Design review of a minibinder against a Vibrio mangrovi GIY-YIG domain-containing protein

The starting design is a helical minibinder of 90 residues, set against a GIY-YIG domain-containing protein from Vibrio mangrovi. All structures and binding outcomes here are computer predictions, not measurements.

Target sequence, possibly one domain of the protein: MEMNKFDFMVNGAEISSPSPAIYCLVSMNPRCIYIGQTNSKLGVLGRFSQHLSETSSNTFKQRIRTLFNYDEYTYDSIHGTYFSLPNRECFTSSASDYREAIEGLVQSELISIAAQKKFIVVSRVSKNRLCEQSEIKTLSQAVVEKFGKFLRCF

Starting binder sequence: MTEKEKKAREILKKLGFTDEEVELFDKVYEIYKGGMPNPEEDEKKVRKILKKLELKKRVVTLYVVDILQANGDFVEEVLKDLKDKVKKNQ

Predicted structure:
């Protein structure tokens, strides 16, 4: 059997660069959304690869298997998008509390939007004192707007 | 049992969990709270327990587990906010 070739294009160098980001992975079958944060040295692309792999860092697959009682999860279509955060120490810190504040607000806001499109948000919700800062609220609103537009395409 | 864990159970009951379903939540929560030292085996145990719940209640269960395990200042407020958001979607 002859394997088909796959071609793809990467627009925007930051997807593979070390930079802080909030990201969104969408499975169409089952209809699930994972929202996370990263400052991976391999960028958002590297984090997506981890999620799609068979390593223990594949949290998206773990949640799908757990929710839908699958022994194994194979997918035919996964969509991804991301939002680059300002490249400042508070967002790049290993402590990750600024990224987690945004992640938590975004998760909380997207539950309703995702449900309208029959998606289950599978990533966790958290809140810390940083959620009250105006910059964190503003960035979170921008992420929700981008991911909301993205979700409306499905 | 902490006040946050008590509040979580109250929220589950307000969302329509029966006493038996709260016991299933408790079993799942204890596995995650224990740190899942045998990840594949522990995930299988969680799947078996969650299979006894309808999908909507599995989602709620995992959200509450995540909230209770989160390191944050406002766990009780997040639990209340979750109730409002999940109730709106159910």
């Amino acid at each position: 059997m002859e394997m088909n070739k796959f071609d793809f294009m990467v627009n925007g160098a930051e997807i593979s660069s070390p930079s802080p980001a909030i990201y969104c992975l969408v499975s169409m079958n089952p209809r699930c959304i994972y929202i996370g944060q990263t400052n991976s040295k391999l960028g958002v692309l590297g984090r997506f690869s981890q999620h799609l792999s068979e390593t223990s860092s594949n949290t998206f697959k773990q949640r799908i298997r757990t929710l839908f009682n699958y022994d194994e999860y194979t997918y035919d279509s996964i969509h991804g998008t991301y939002f680059s955060l300002p490249n400042r120490e508070c967002f790049t810190s290993s402590a990750s509390d600024y990224r987690e504040a945004i992640e938590g607000l975004v998760q909380s806001e997207l539950i309703s939007i995702a449900a309208q499109k029959k998606f289950i948000v599978v990533s966790r919700v958290s809140k810390n004192r940083l959620c009250e800062q105006s910059e964190i609220k503003t960035l979170s609103q921008a992420v929700v707007e981008k991911f909301g537009k993205f979700l409306r395409c499905f | 049992m902490t006040e946050k864990e008590k509040k979580a159970r109250e929220i589950l009951k307000k969302l329509g969990f029966t006493d038996e379903e709260v016991e299933l939540f408790d079993k799942v929560y204890e596995i995650y709270k224990g740190g899942m030292p045998n990840p594949e085996e522990d995930e299988k145990k969680v799947r078996k327990i969650l299979k006894k719940l309808e999908l909507k209640k599995r989602v709620v269960t995992l959200y509450v587990v995540d909230i209770l395990q989160a390191n944050g200042d406002f766990v009780e407020e997040v639990l209340k906010d979750l109730k409002d958001k999940v109730k709106k979607n159910q």

Binder helix 3 lies along target residues 65 to 71, where its E43 and R47 form salt bridges with target R65 and D71, respectively. Helix 4 places L55, V59, L62 and Y63 over a hydrophobic surface made of target L67, F68, I111, I120 and V121, while its D66 pairs with target R63. The following binder loop brings D73 and F74 to the stretch around target R129, and helix 5 runs past target K127, S108, E109 and A115. Each variant is made from the reference, the best design so far, and compared with it.

Variant 1. If V to I at position 78 and N to D at position 89 are engineered into the binder, the target is predicted to find it a far looser partner. In helix 5 of the reference, V78 rests against target K127 and N89 against target A115. The variant has no reliable placement on the target. Added bulk at 78 or the new negative charge at 89 could be responsible, but their effects cannot be separated.

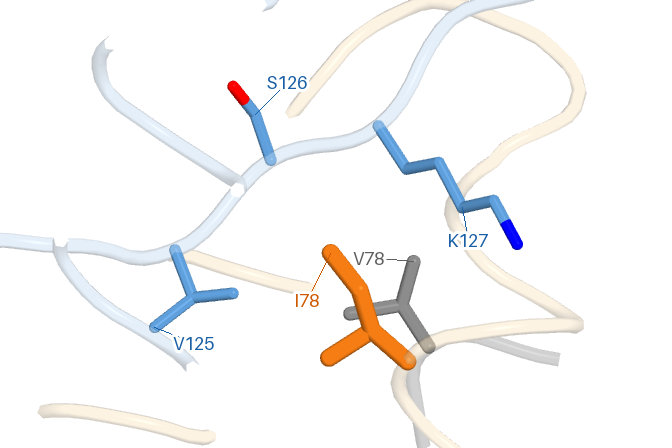
V to I at position 78 is overlaid on the reference pose, with the old side chain in gray, the new one in orange and target V125, S126 and K127 in blue. Throughout, dashed lines are the polar contacts of just the one model drawn; a bond that most other predictions lack is treated as absent in the text.

Variant 2. Predicted binding after D to I at position 66 is far worse than that of the reference. This helix 4 aspartate forms a salt bridge with target R63 and lies against target R124, and with isoleucine no dependable bound arrangement emerges. A branched hydrocarbon probably suits these two arginines much less than a short acidic side chain does.

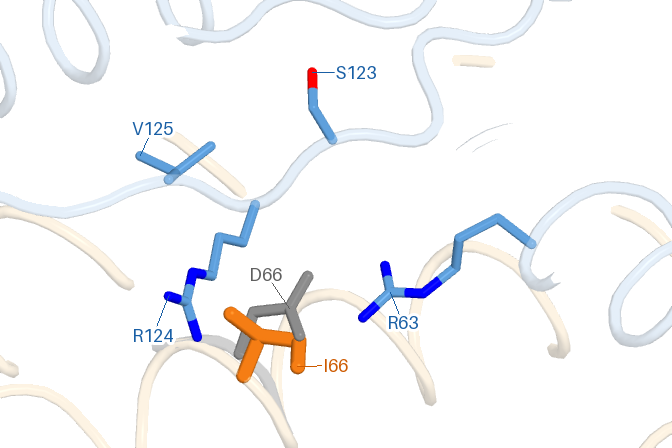
D to I at position 66 is overlaid on the reference pose beside target R63, S123, R124 and V125.

Variant 3. Should the binder carry L to S at position 50, its affinity is expected to fall sharply. L50, in helix 3, only grazes target T66, yet the serine variant cannot be placed with confidence. So slight a contact does not explain the loss. A large hydrophobic residue may be needed here to support the binder's own packing or to cover the edge of the interface.

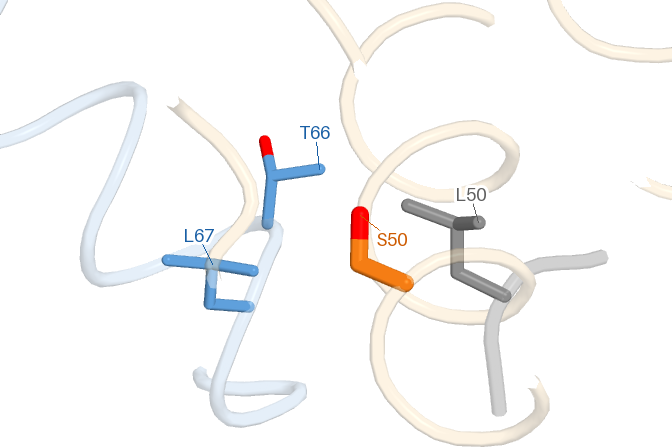
L to S at position 50 is overlaid on the reference pose near target T66 and L67.

Variant 4. For the binder carrying R to W at position 58, the modelled association is strongly disfavored relative to the reference. From helix 4, R58 lies against target L67 and hydrogen bonds to its backbone. With tryptophan, the binding position becomes uncertain. The rigid ring plausibly cannot reproduce the reach and hydrogen bonding geometry of a flexible arginine.

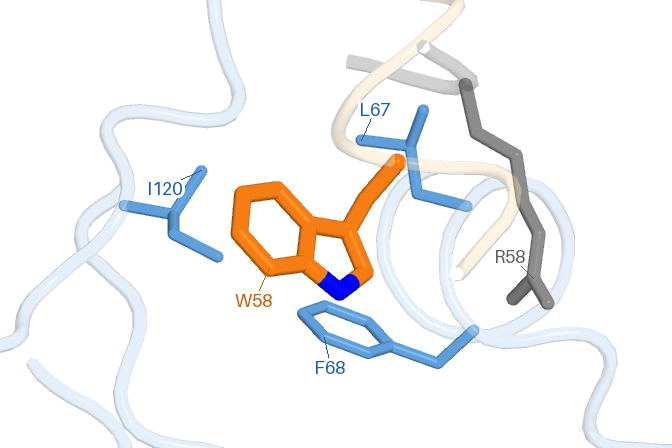
R to W at position 58 is shown with target L67, F68 and I120.

Variant 5. The variant with P to K at position 37 shows improved binding in the prediction. This position is in a binder loop, and neither residue makes a lasting contact with the target, so the contacts offer no explanation. Freeing the backbone from proline or adding a positive charge may help indirectly. K37 is carried forward in the new reference.

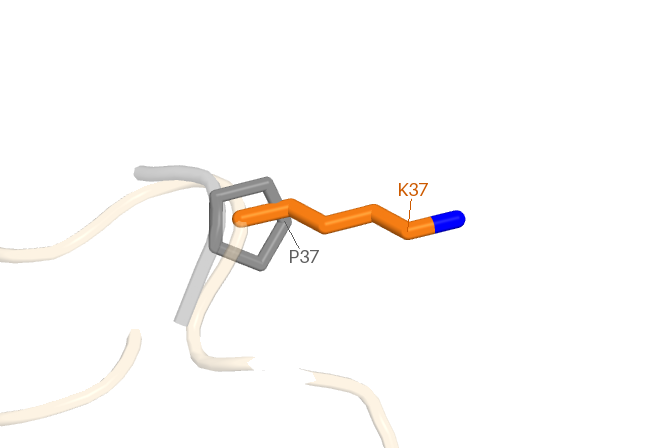
P to K at position 37 is shown with no target residue near enough to draw.

Variant 6. If E to V at position 43 is introduced, the target is expected to find the binder a looser partner. The helix 3 glutamate forms a salt bridge with target R65, whereas valine only brushes target R65 and T66. Binder V46 gains contact with target T66, and binder R47 loses both its packing and its like-charge proximity to target R65. The lost salt bridge seems to outweigh any compensation, and E43 stays.

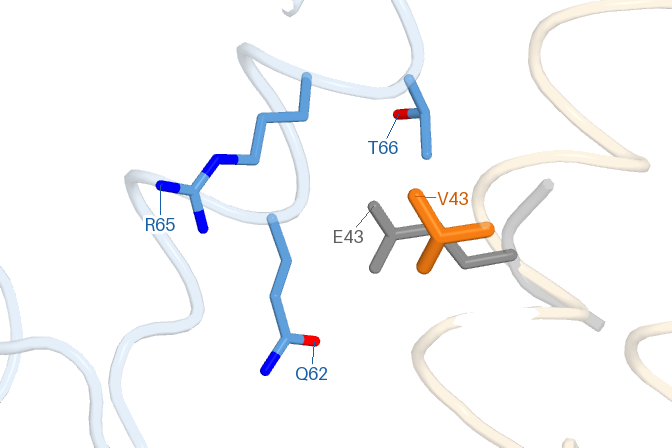
E to V at position 43 is shown with target Q62, R65 and T66.

Variant 7. After L to A at position 55 and A to V at position 70, computed binding is much worse than that of the reference. L55, in helix 4, nestles against target F68 and I120, while the binder's loop residue A70 hardly reaches target S126. The variant adopts no trustworthy pose. Shortening the leucine is a plausible cause, since it removes hydrophobic surface, but the valine may also contribute.

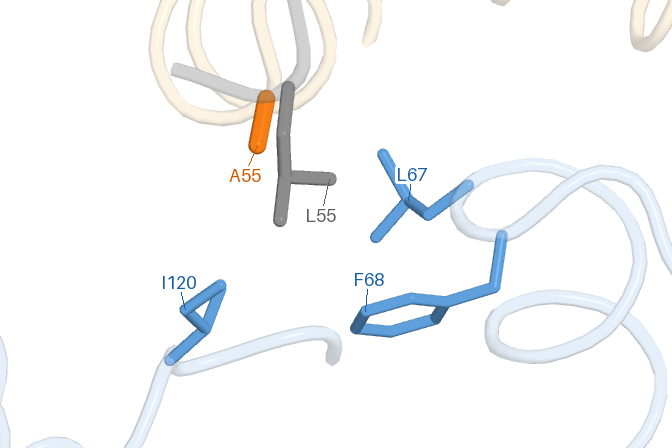
L to A at position 55 is overlaid on the reference pose against target L67, F68 and I120.

Variant 8. Should the binder carry L to G at position 55 alone, its predicted affinity drops steeply. Glycine leaves no side chain to meet target F68 and I120, and again no reliable complex results. Removing this leucine is therefore enough for a large loss, probably through missing hydrophobic contact and perhaps also through glycine's tendency to weaken helices.

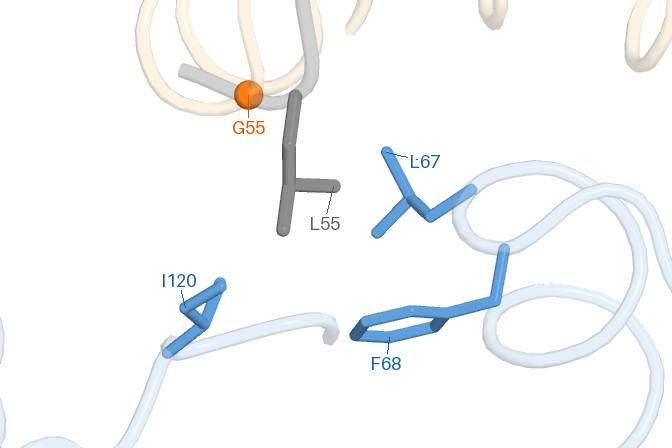
L to G at position 55 is overlaid on the reference pose against target L67, F68 and I120.

Variant 9. For the binder carrying L to F at position 50, the predicted association is favored over the reference. Where leucine only skims target T66, phenylalanine packs against it, and binder L55 adds a contact with target L67. The larger ring appears to fill space between helix 3 and the target, which agrees with the poor result for small, polar serine. F50 joins K37 in the reference.

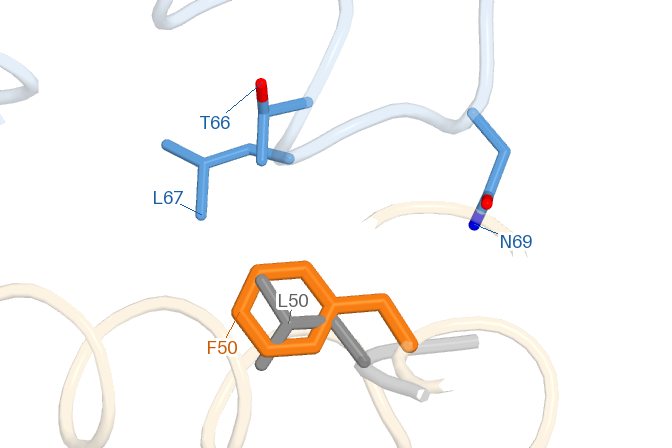
L to F at position 50 is shown with target T66, L67 and N69.

Variant 10. The variant with F to Y at position 74 and V to A at position 78 shows improved computed binding. In the binder loop, tyrosine keeps the phenylalanine's contacts with target K127, N128, R129, C131 and E132, and adds a hydrogen bond to that glutamate. Alanine still touches target K127 as valine does, and binder N89 gains contact with target S112. The new hydroxyl is an attractive explanation at this polar site, but neither mutation is tested alone. Both pass into the reference.

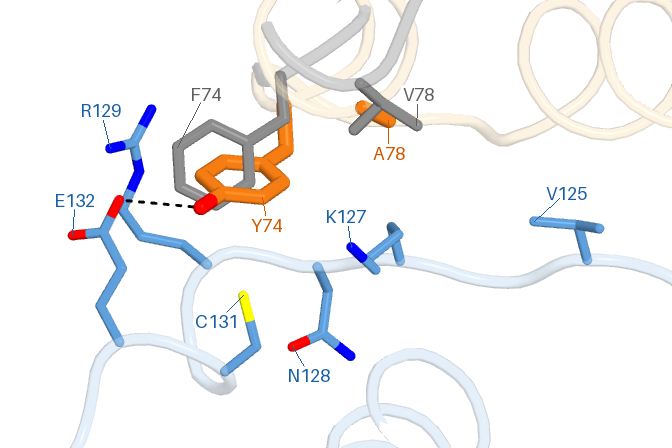
F to Y at position 74 and V to A at position 78 are shown with target V125, K127, N128, R129, C131 and E132.

Variant 11. If D to E at position 66 and A to V at position 78 are built in, the binder is predicted to become a looser partner. Binder D66 pairs with target R63, touches target R124 and V125, and hydrogen bonds to the V125 backbone. Glutamate bridges to both arginines but gives up target V125. Binder L62 also loses contact with target R63, and binder D73 loses a backbone hydrogen bond to target R129. Either residue at 78 touches target K127. The longer acid may disturb the fit despite its extra salt bridge, though the restored valine could share the blame. Neither mutation is kept.

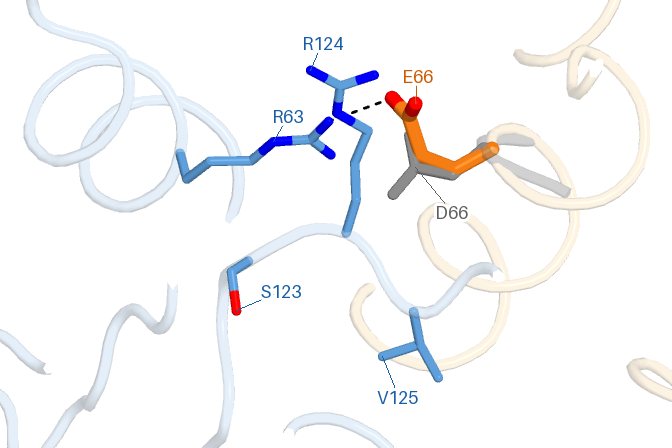
D to E at position 66 is shown with target R63, S123, R124 and V125.

Variant 12. Modelled binding after L to F at position 55 is worse than that of the reference. Both side chains meet target L67, F68 and I120, so the contacts alone do not account for the decline. Taken with the smaller replacements, it suggests that this patch prefers leucine's size and shape, and L55 stays.

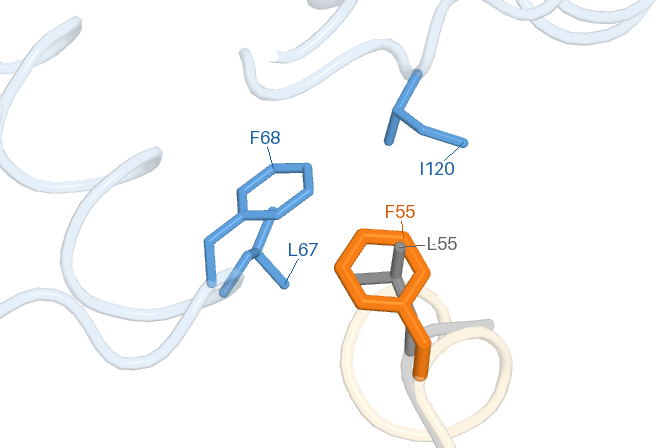
L to F at position 55 is shown with target L67, F68 and I120.

Variant 13. Should the binder carry Y to Q at position 63, its affinity is expected to hold about steady. The helix 4 tyrosine touches target I111, V121 and V125 and hydrogen bonds to the V121 backbone, while glutamine retains only the V125 contact. The lost interactions apparently add little on balance, so a well-connected residue need not be an essential one. The reference keeps Y63.

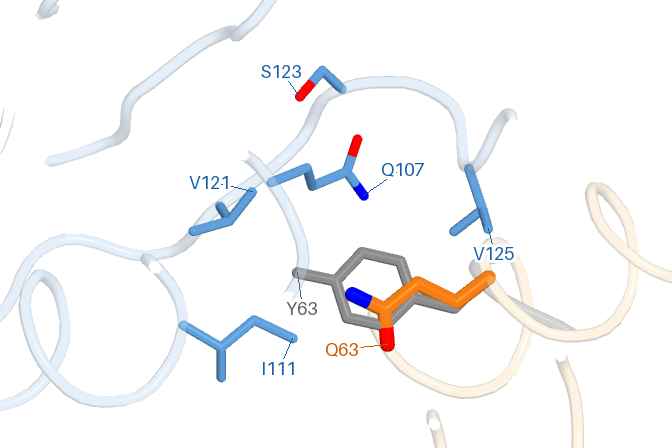
Y to Q at position 63 is shown with target Q107, I111, V121, S123 and V125.

Variant 14. For the binder carrying L to N at position 62, the computed association is heavily disfavored relative to the reference. This helix 4 leucine lies against target R63 and L67, but asparagine reaches only R63. Elsewhere, binder E43 and R47 gain contacts with target T66 and R65, respectively, and binder N89 loses target S112. The likely cost is a polar amide in place of hydrophobic cover for target L67, and the mutation is dropped.

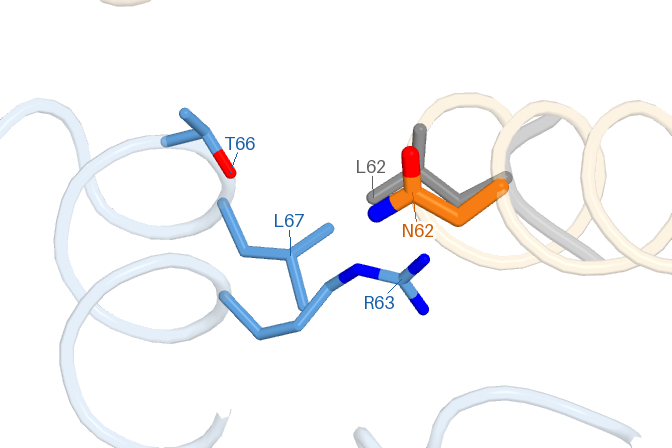
L to N at position 62 is shown with target R63, T66 and L67.

Variant 15. The variant with K to Y at position 51 and R to Y at position 58 shows greatly reduced predicted binding. In the reference, K51 of helix 3 touches target N69, and R58 hydrogen bonds to the backbone of target L67. The variant has no well-defined pose and is set aside. The result echoes that of tryptophan at 58, although the tyrosine at 51 cannot be ruled out as a cause.

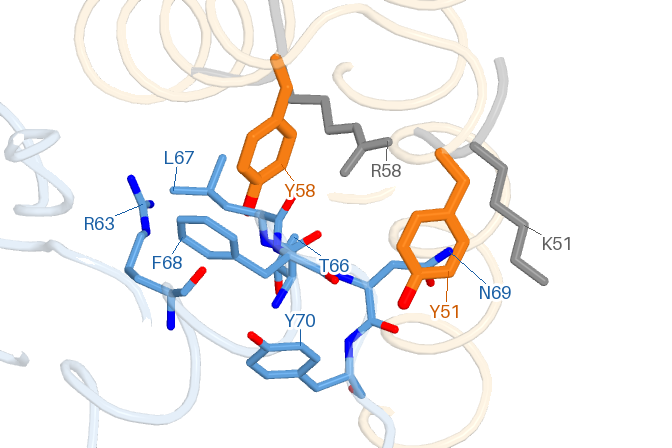
K to Y at position 51 and R to Y at position 58 are overlaid on the reference pose beside target R63 and T66 through Y70.

The best design overall is variant 10, which carries P to K at position 37, L to F at position 50, F to Y at position 74 and V to A at position 78. It is predicted to bind far better than the starting design, and its interface is modelled with confidence.

Final binder sequence: MTEKEKKAREILKKLGFTDEEVELFDKVYEIYKGGMKNPEEDEKKVRKIFKKLELKKRVVTLYVVDILQANGDYVEEALKDLKDKVKKNQ

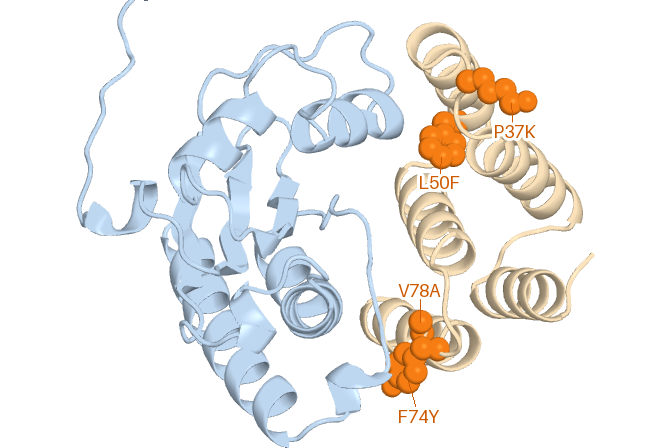
The final complex is shown with the target in pale blue, the binder in pale orange and the side chains that differ from the start as orange spheres.

The predictions favor a binder that covers target L67, F68 and I120 with well-fitted aliphatic side chains, notably leucines at 55 and 62, with arginine at 58 reaching the backbone of target L67. Around this patch they favor phenylalanine at 50 against target T66, glutamate at 43 facing target R65, and aspartate at 66 facing target R63. Binder Y74 and A78 are favored as a pair along target residues 127 to 132, and K37 helps without a steady contact. Binder position 63 tolerates glutamine.

On the binder, the predictions argue against glycine or phenylalanine at 55, small polar residues at 50 or 62, an aromatic ring at 58, and hydrophobic replacements for the acids at 43 and 66. Glutamate at 66 and isoleucine at 78 also deserve caution, though each is seen only alongside another mutation.